Designing a minibinder against deoxyxylulose-5-phosphate synthase

How can a small helical protein grip a surface of strands and loops where charged side chains lie beside greasy ones? Burying nonpolar atoms pays, but polar groups stripped of water need new partners. That is the problem posed by this site on deoxyxylulose-5-phosphate synthase from Actinomycetes.

Target sequence, possibly a single domain: MANAKTSYVCLPCRASYKQPYDSTRQRICPRCAEPLIHAGSAFAVPRRRDVAAWRTLSVLLNAGVGFHKSCCGGPGYRPRTLREVRERMAYAGRSGEPIARALVRYDVP

Starting binder, 72 residues: SQLIKNVISSMVEWLADMSEKNIIREFKRFPKKLAKNKGYKFTKKDIEELLEELKKSGNKKAYKVLKKYFSQ

Computed backbone of the complex, before any changes:
Amino acid sequence: MANAKTSYVCLPCRASYKQPYDSTRQRICPRCAEPLIHAGSAFAVPRRRDVAAWRTLSVLLNAGVGFHKSCCGGPGYRPRTLREVRERMAYAGRSGEPIARALVRYDVP
Amino acid sequence: SQLIKNVISSMVEWLADMSEKNIIREFKRFPKKLAKNKGYKFTKKDIEELLEELKKSGNKKAYKVLKKYFSQ
């Protein structure tokens, strides 16, 4: 049975690699030897030179927010800009909500 | 010890999709990156283990290329 591939990301290199999901091992970046982060199968890799997009992605992935498909579609709302990230992190601060939960809110009260 | 296990398993994956030219190029480059970034020197025993894992996984192209490279 073929394994569906998912995206693994190296943040220092701004690179993405498609591999079968494997929770039993830590995949290593071939360019810098740093650990890869599982970004999910709904992940769209930004252009390497798009620094703002990679900064946004770094905040999400380091907070444990990935881009995984569900049985009903894609991952739902994800911030695309640092402004959206900042708004949601500010909401987390004033609400006491965990940062990972706040980051995926479509609306910020 | 877990670091080198993860490195070898990752190398087996990377090498499966590479051309012969790229296999040799990456094998010249990556041990330097590992030493620089993680302080780990890739040893002769690590090379032997990598070759054995390539053989076990059925990665015949990478196995043949690297075995030839190390026999020179």

All structures here are computed, and every effect on binding is a judgment of a modelled interface rather than a measurement. Each candidate is built from, and compared with, the best design so far, called the template.

1. What does E13T+W14Y do in helix 1? Prediction: the modelled interaction gets much weaker. In the template, Glu13 forms salt bridges with target Arg25 and Arg27, while Trp14 rests on target Ile28, Cys29 and Pro30. The candidate cannot be placed reliably, so blaming the lost charge or the smaller ring is only inference.

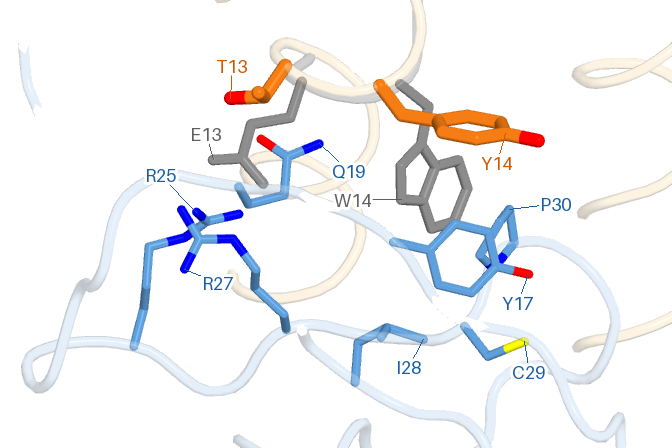
E13T+W14Y is overlaid on the template's pose near target Arg25, Arg27 and Pro30, with old side chains gray, new ones orange and target residues blue. Here and below, any dashes link polar atoms that lie close in one sampled model; the discussion ignores those that don't recur across predictions.

2. How does N6Y+W14L fare in the same helix? Prediction: it underperforms badly in silico. Binder Asn6, which lies against target Gln26 and Ile28, becomes a bulky ring, while Trp14 gives up its broad aromatic face. Either could spoil the fit, but no dependable pose shows which.

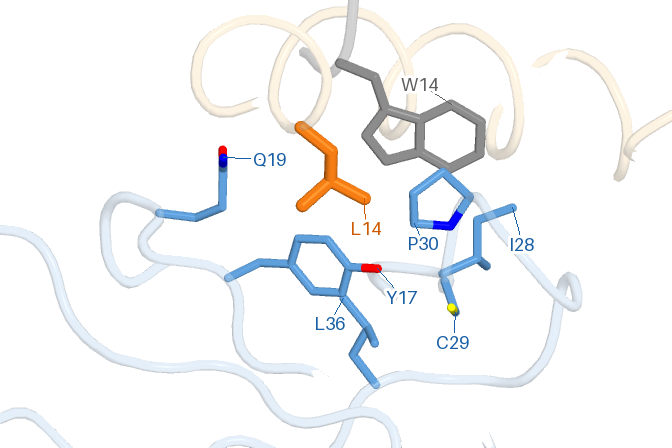
W14L is shown with target Ile28, Cys29 and Pro30.

3. What about N6L+L34F, one substitution in each of helices 1 and 2? Prediction: modelled affinity is far lower. Binder position 6 loses its polar amide beside target Gln26, and Leu34, which only grazes target Ala33, grows larger. Added hydrophobic surface does not pay here, and its placement is uncertain.

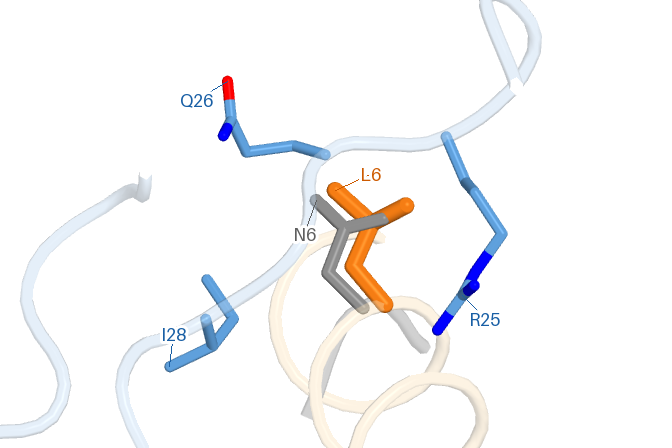
N6L is overlaid on the template's pose beside target Arg25, Gln26 and Ile28.

4. What follows from W14H+F30M? Prediction: the modelled interface deteriorates sharply. The template's Trp14 and Phe30 reach target Pro30 from separate helices, and aromatic faces generally pair well with proline. Changing both may loosen this template's hold, though the new arrangement is unresolved.

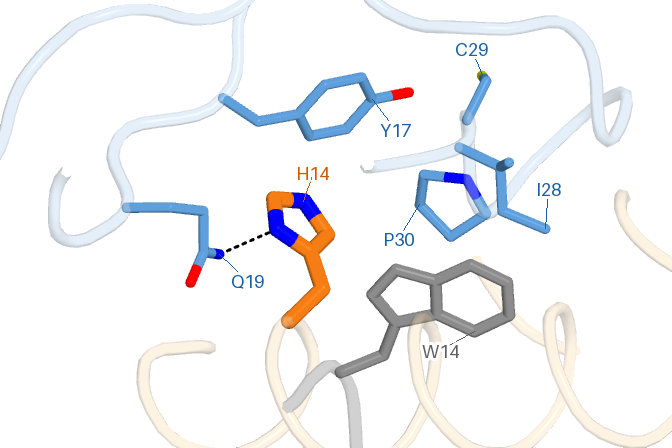
W14H appears with target Tyr17, Ile28 and Pro30.

5. How does E13A+N37G compare? Prediction: it is expected to reduce affinity greatly. Alanine cannot keep Glu13's salt bridges to the target arginines. Glycine removes the side chain of Asn37, a hydrogen-bond partner of the target Cys32 backbone, and may loosen helix 2. No trustworthy pose emerges to separate these costs.

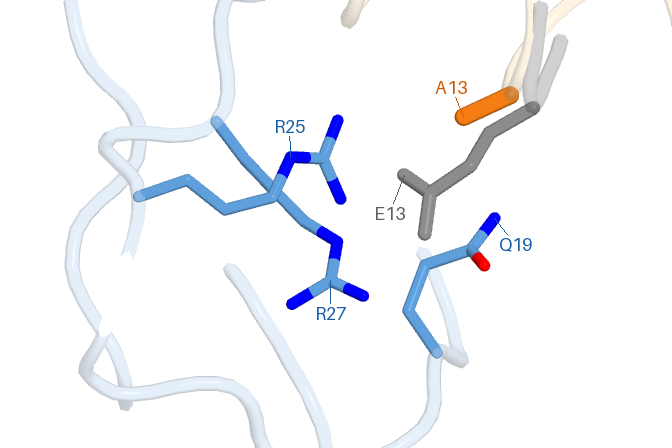
E13A is laid onto the template's pose near target Gln19, Arg25 and Arg27.

6. What happens when N6D+K33D adds two acids? Prediction: the modelled interaction becomes far weaker. Binder Asn6 sits against target Ile28, where a charge could be costly to bury, while Lys33 in helix 2 only brushes target Arg31 and Ala33. With the pose uncertain, neither aspartate can be judged separately.

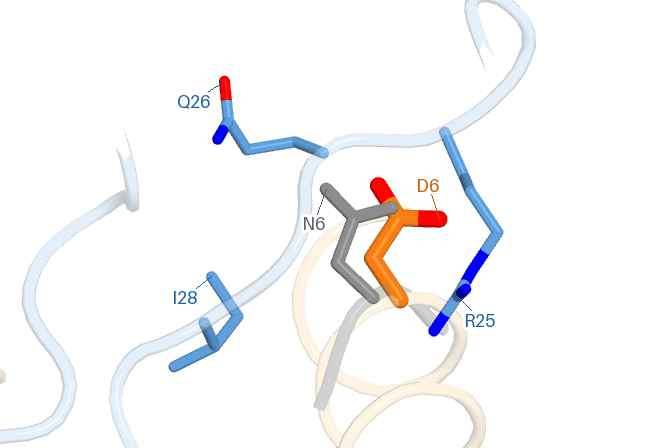
N6D is superimposed on the template's pose by target Arg25, Gln26 and Ile28.

7. What does the extra bulk of V7L+K33W bring? Prediction: the candidate underperforms heavily in silico. Binder Val7 hardly reaches target Ile28, and Lys33 is similarly peripheral. Larger side chains can fill such gaps, but here no credible pose results, and the old contacts do not explain the drop.

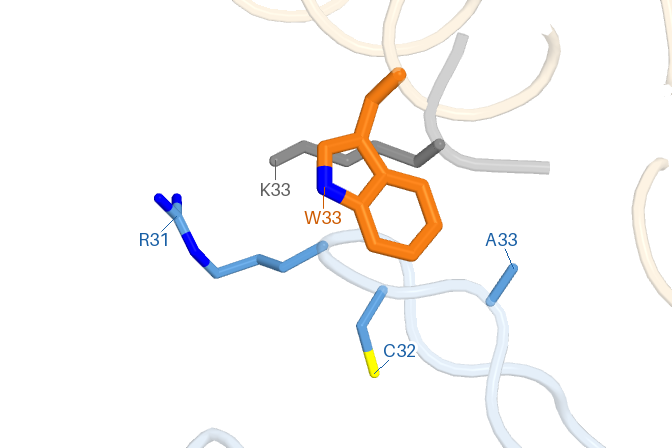
K33W is drawn with target Arg31, Cys32 and Ala33.

8. How does helix 2 respond to E26R+K38L? Prediction: computed affinity is lower. Leucine cannot replace the salt bridge from binder Lys38 to target Glu34. Binder Glu26, at the edge of target Pro30, turns positive near an arginine-bearing loop. Poorer charge matching is plausible, although the new contacts are unknown.

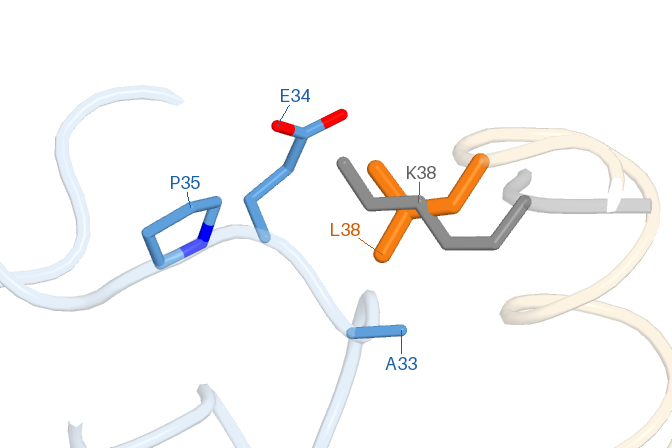
K38L is shown beside target Ala33, Glu34 and Pro35.

9. And E26W+N37V, also in helix 2? Prediction: the modelled interface deteriorates. Valine has no polar side chain to take over Asn37's hydrogen bond to the target Cys32 backbone, which may matter. The model is too unsure to say whether binder Trp26 reaches target Pro30.

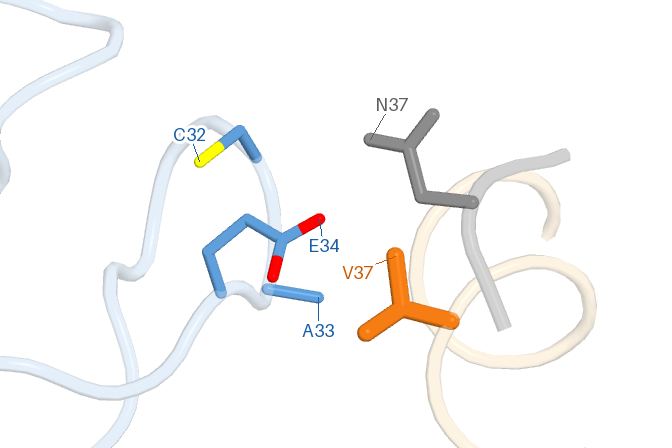
N37V appears beside target Cys32, Ala33 and Glu34.

10. What comes of S10V+E20P? Prediction: the modelled interaction gets stronger. In helix 1, Ser10 touched target Ile28 and hydrogen-bonded to its backbone. The pose now shifts, and Val10 nestles among target Tyr17, Gln19, Arg27, Pro30 and Leu36. Binder Leu3 and Val7 settle on target Ile28, and Met11 on target Pro30. Binder Glu13 loses both arginine salt bridges and pairs with target Lys5, while Ser9 loses a backbone hydrogen bond to target Arg25. Nonpolar burial seems to outweigh those losses, though binder Pro20, with no lasting target contact, might contribute by shaping helix 2. This candidate becomes the template.

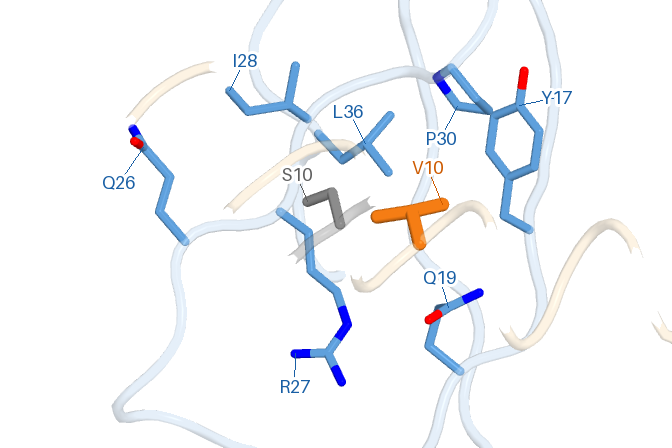
S10V is shown among target Tyr17, Gln19, Arg27, Ile28, Pro30 and Leu36.

11. Where does L3R+R29S lead? Prediction: modelled affinity is much lower. Binder Leu3 covers target Ile28, whereas Arg29 in helix 2 has no consistent partner. Putting a charge into a hydrophobic contact is the likelier cost, but no reliable pose confirms it.

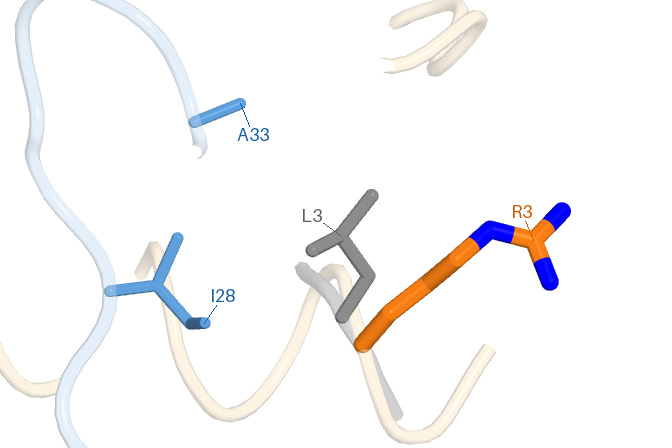
L3R is overlaid on the template's pose with target Ile28 and Ala33.

12. What is the effect of trimming two side chains with E13D+F30L? Prediction: the modelled interface deteriorates severely. Aspartate keeps the charge that binder Glu13 offers target Lys5, but with less reach. Leucine removes the ring that Phe30 lays against target Pro30, Arg31 and Ala33. The candidate finds no convincing placement, leaving the cause open.

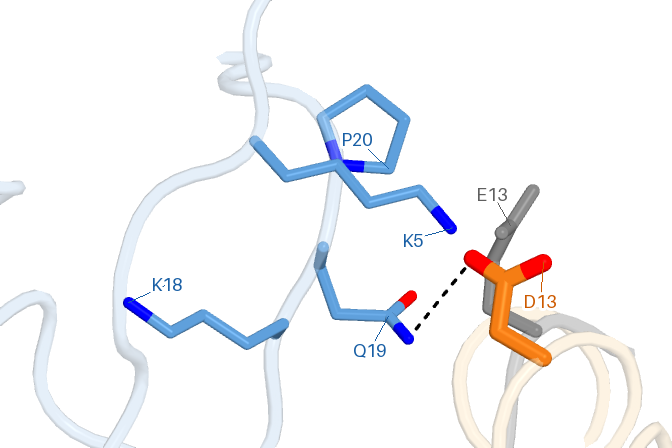
E13D is drawn with target Lys5, Gln19 and Pro20.

13. What if the pair is E13D+E26R instead? Prediction: it is expected to reduce affinity substantially. Binder Asp13 keeps the salt bridge to target Lys5 and hydrogen-bonds to target Gln19, while binder Asn6 and Ser9 gain hydrogen bonds to target Ile28 and Arg27, respectively. However, Glu26's salt bridge with target Arg31 gives way to two neighboring positive charges. That repulsion plausibly outweighs the gains, though Asp13, shared with the previous candidate, cannot be cleared.

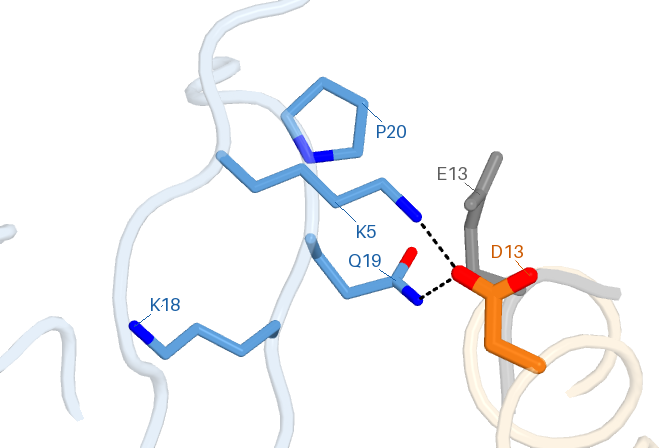
E13D appears with target Lys5, Lys18 and Gln19.

14. How does V10T+N37F perform? Prediction: it underperforms by a wide margin in silico. Threonine resembles Val10 in shape but brings a hydroxyl toward target Pro30 and Leu36. Phenylalanine lacks the amide that Asn37 presents to the target Cys32 backbone. Both may mismatch their surroundings, although the resulting geometry is uncertain.

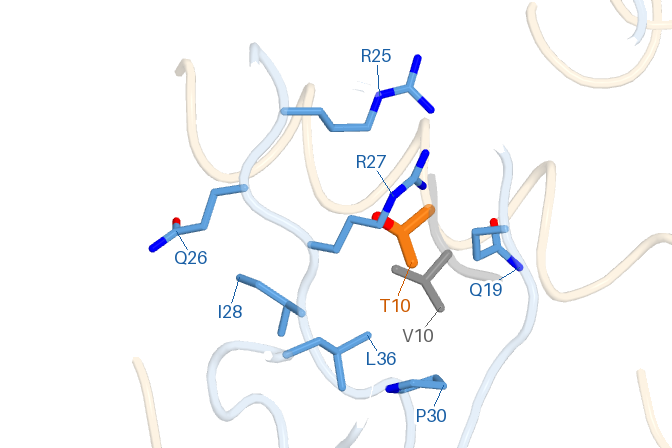
V10T is shown among target Gln19, Arg27, Pro30 and Leu36.

15. What does F30W+K33E do in helix 2? Prediction: the modelled interaction gets far weaker. Tryptophan may be too large where binder Phe30 meets target Pro30 and Arg31, and glutamate replaces a lysine that leans on target Cys32. Without a settled pose, crowding remains a guess.

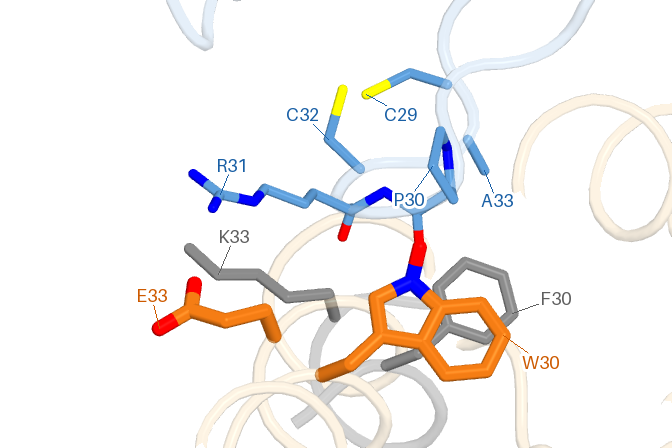
F30W+K33E is drawn with target Pro30, Arg31, Cys32 and Ala33.

16. What results from W14H+K33D? Prediction: the pair is expected to enhance affinity. Binder Trp14 touched target Tyr17, Pro30 and Arg31, while the smaller His14 keeps only Tyr17. Binder position 33 moves from target Cys32 to a salt bridge with Arg31. Elsewhere, binder Glu13 gains a backbone hydrogen bond and Asp17 a salt bridge to target Lys5, and Phe30 reaches target Tyr17. Binder Asn6, Glu26 and Asn37 lose their links to target Gln26, Arg31 and Cys32, respectively. Both substitutions belonged to weaker designs in candidates 4 and 6, so their value apparently depends on their partners or on the shifted pose. Both enter the template.

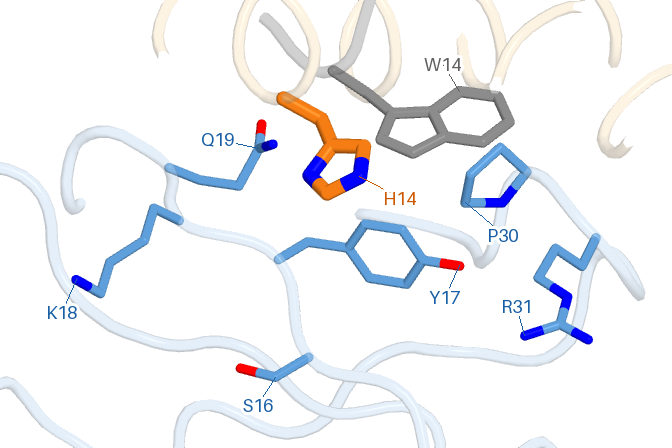
W14H is shown near target Tyr17, Pro30 and Arg31.

17. How do the two arginines of M11R+F30R fare? Prediction: computed affinity is far lower. Binder Met11 and Phe30 both cover target Pro30, with Phe30 also touching target Tyr17 and Arg31. Positive charges probably suit neither the proline nor the adjacent arginine, though the model offers no firm placement.

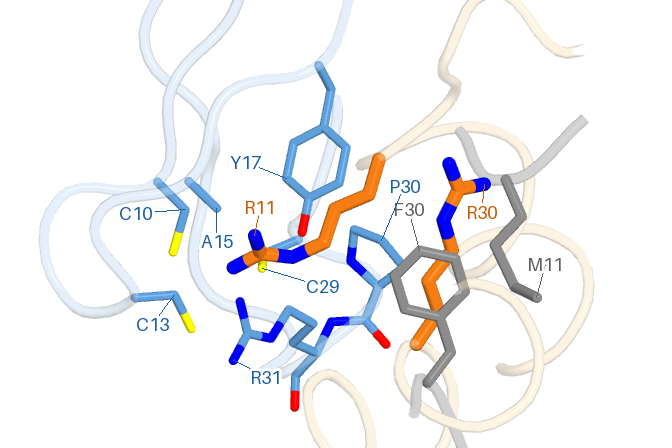
M11R+F30R is laid onto the template's pose near target Tyr17, Pro30 and Arg31.

18. What about R29S+F30V in helix 2? Prediction: the modelled interface improves. Binder Arg29 had come to lie against the like-charged target Arg31. Ser29 hydrogen-bonds to it instead, and binder Glu26 regains its salt bridge there. Val30 keeps target Pro30 and Arg31 but releases Tyr17. Binder Val7, Val10 and Asp17 lose contacts with target Ile28, Leu36 and Lys5, respectively. Relief of repulsion is a reasonable explanation, but neither substitution is isolated. In candidate 11, R29S came with L3R and had no such repulsion to relieve. This pair is carried forward.

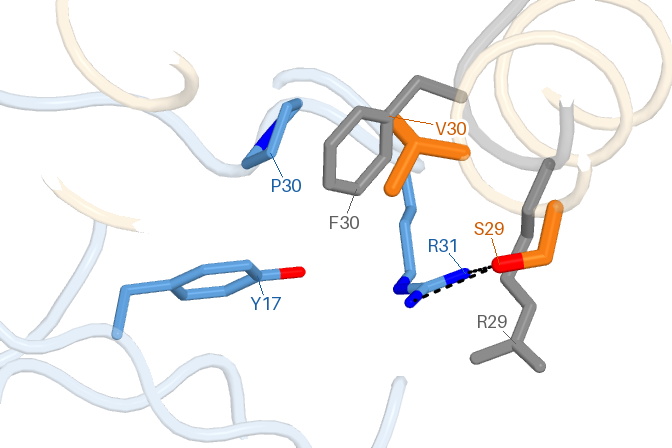
R29S+F30V appears with target Tyr17, Pro30 and Arg31.

Candidate 18 is the best design overall. It carries S10V+W14H+E20P+R29S+F30V+K33D and far outperforms the starting binder in silico, with a confidently modelled interface.

Final sequence: SQLIKNVISVMVEHLADMSPKNIIREFKSVPKDLAKNKGYKFTKKDIEELLEELKKSGNKKAYKVLKKYFSQ

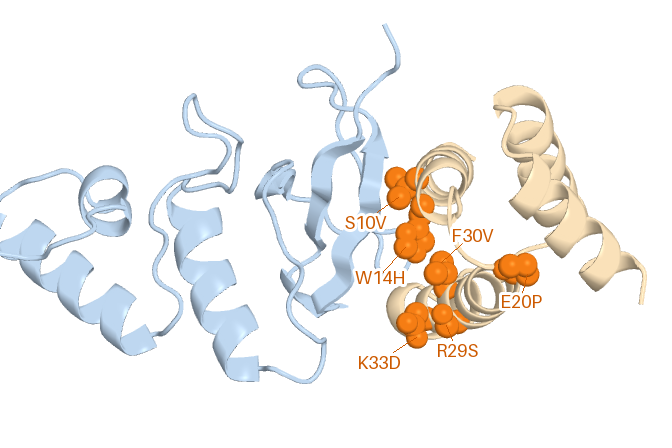
The whole final complex is shown with the target pale blue, the binder pale orange and side chains that differ from the start as orange spheres.

What does this target want from a binder? The predictions favor a nonpolar center around target Pro30, supplied by binder Val7, Val10, Met11 and Val30, with His14 against target Tyr17. They also favor acidic or small polar partners for the surrounding positive charges. Binder Glu13 pairs with target Lys5, Ser9 hydrogen-bonds to target Arg25, and Glu26, Ser29 and Asp33 surround target Arg31. Binder Leu34 and Asn37 hold that same arginine's backbone.

The predictions argue against arginine at binder positions 3, 11, 26 and 30, against shortening Glu13 or replacing Asn6 or Asn37, and against adding large aromatic groups at the rim. Because substitutions always come in pairs here, these warnings are tentative, and a side chain disfavored in one setting may be favored in another.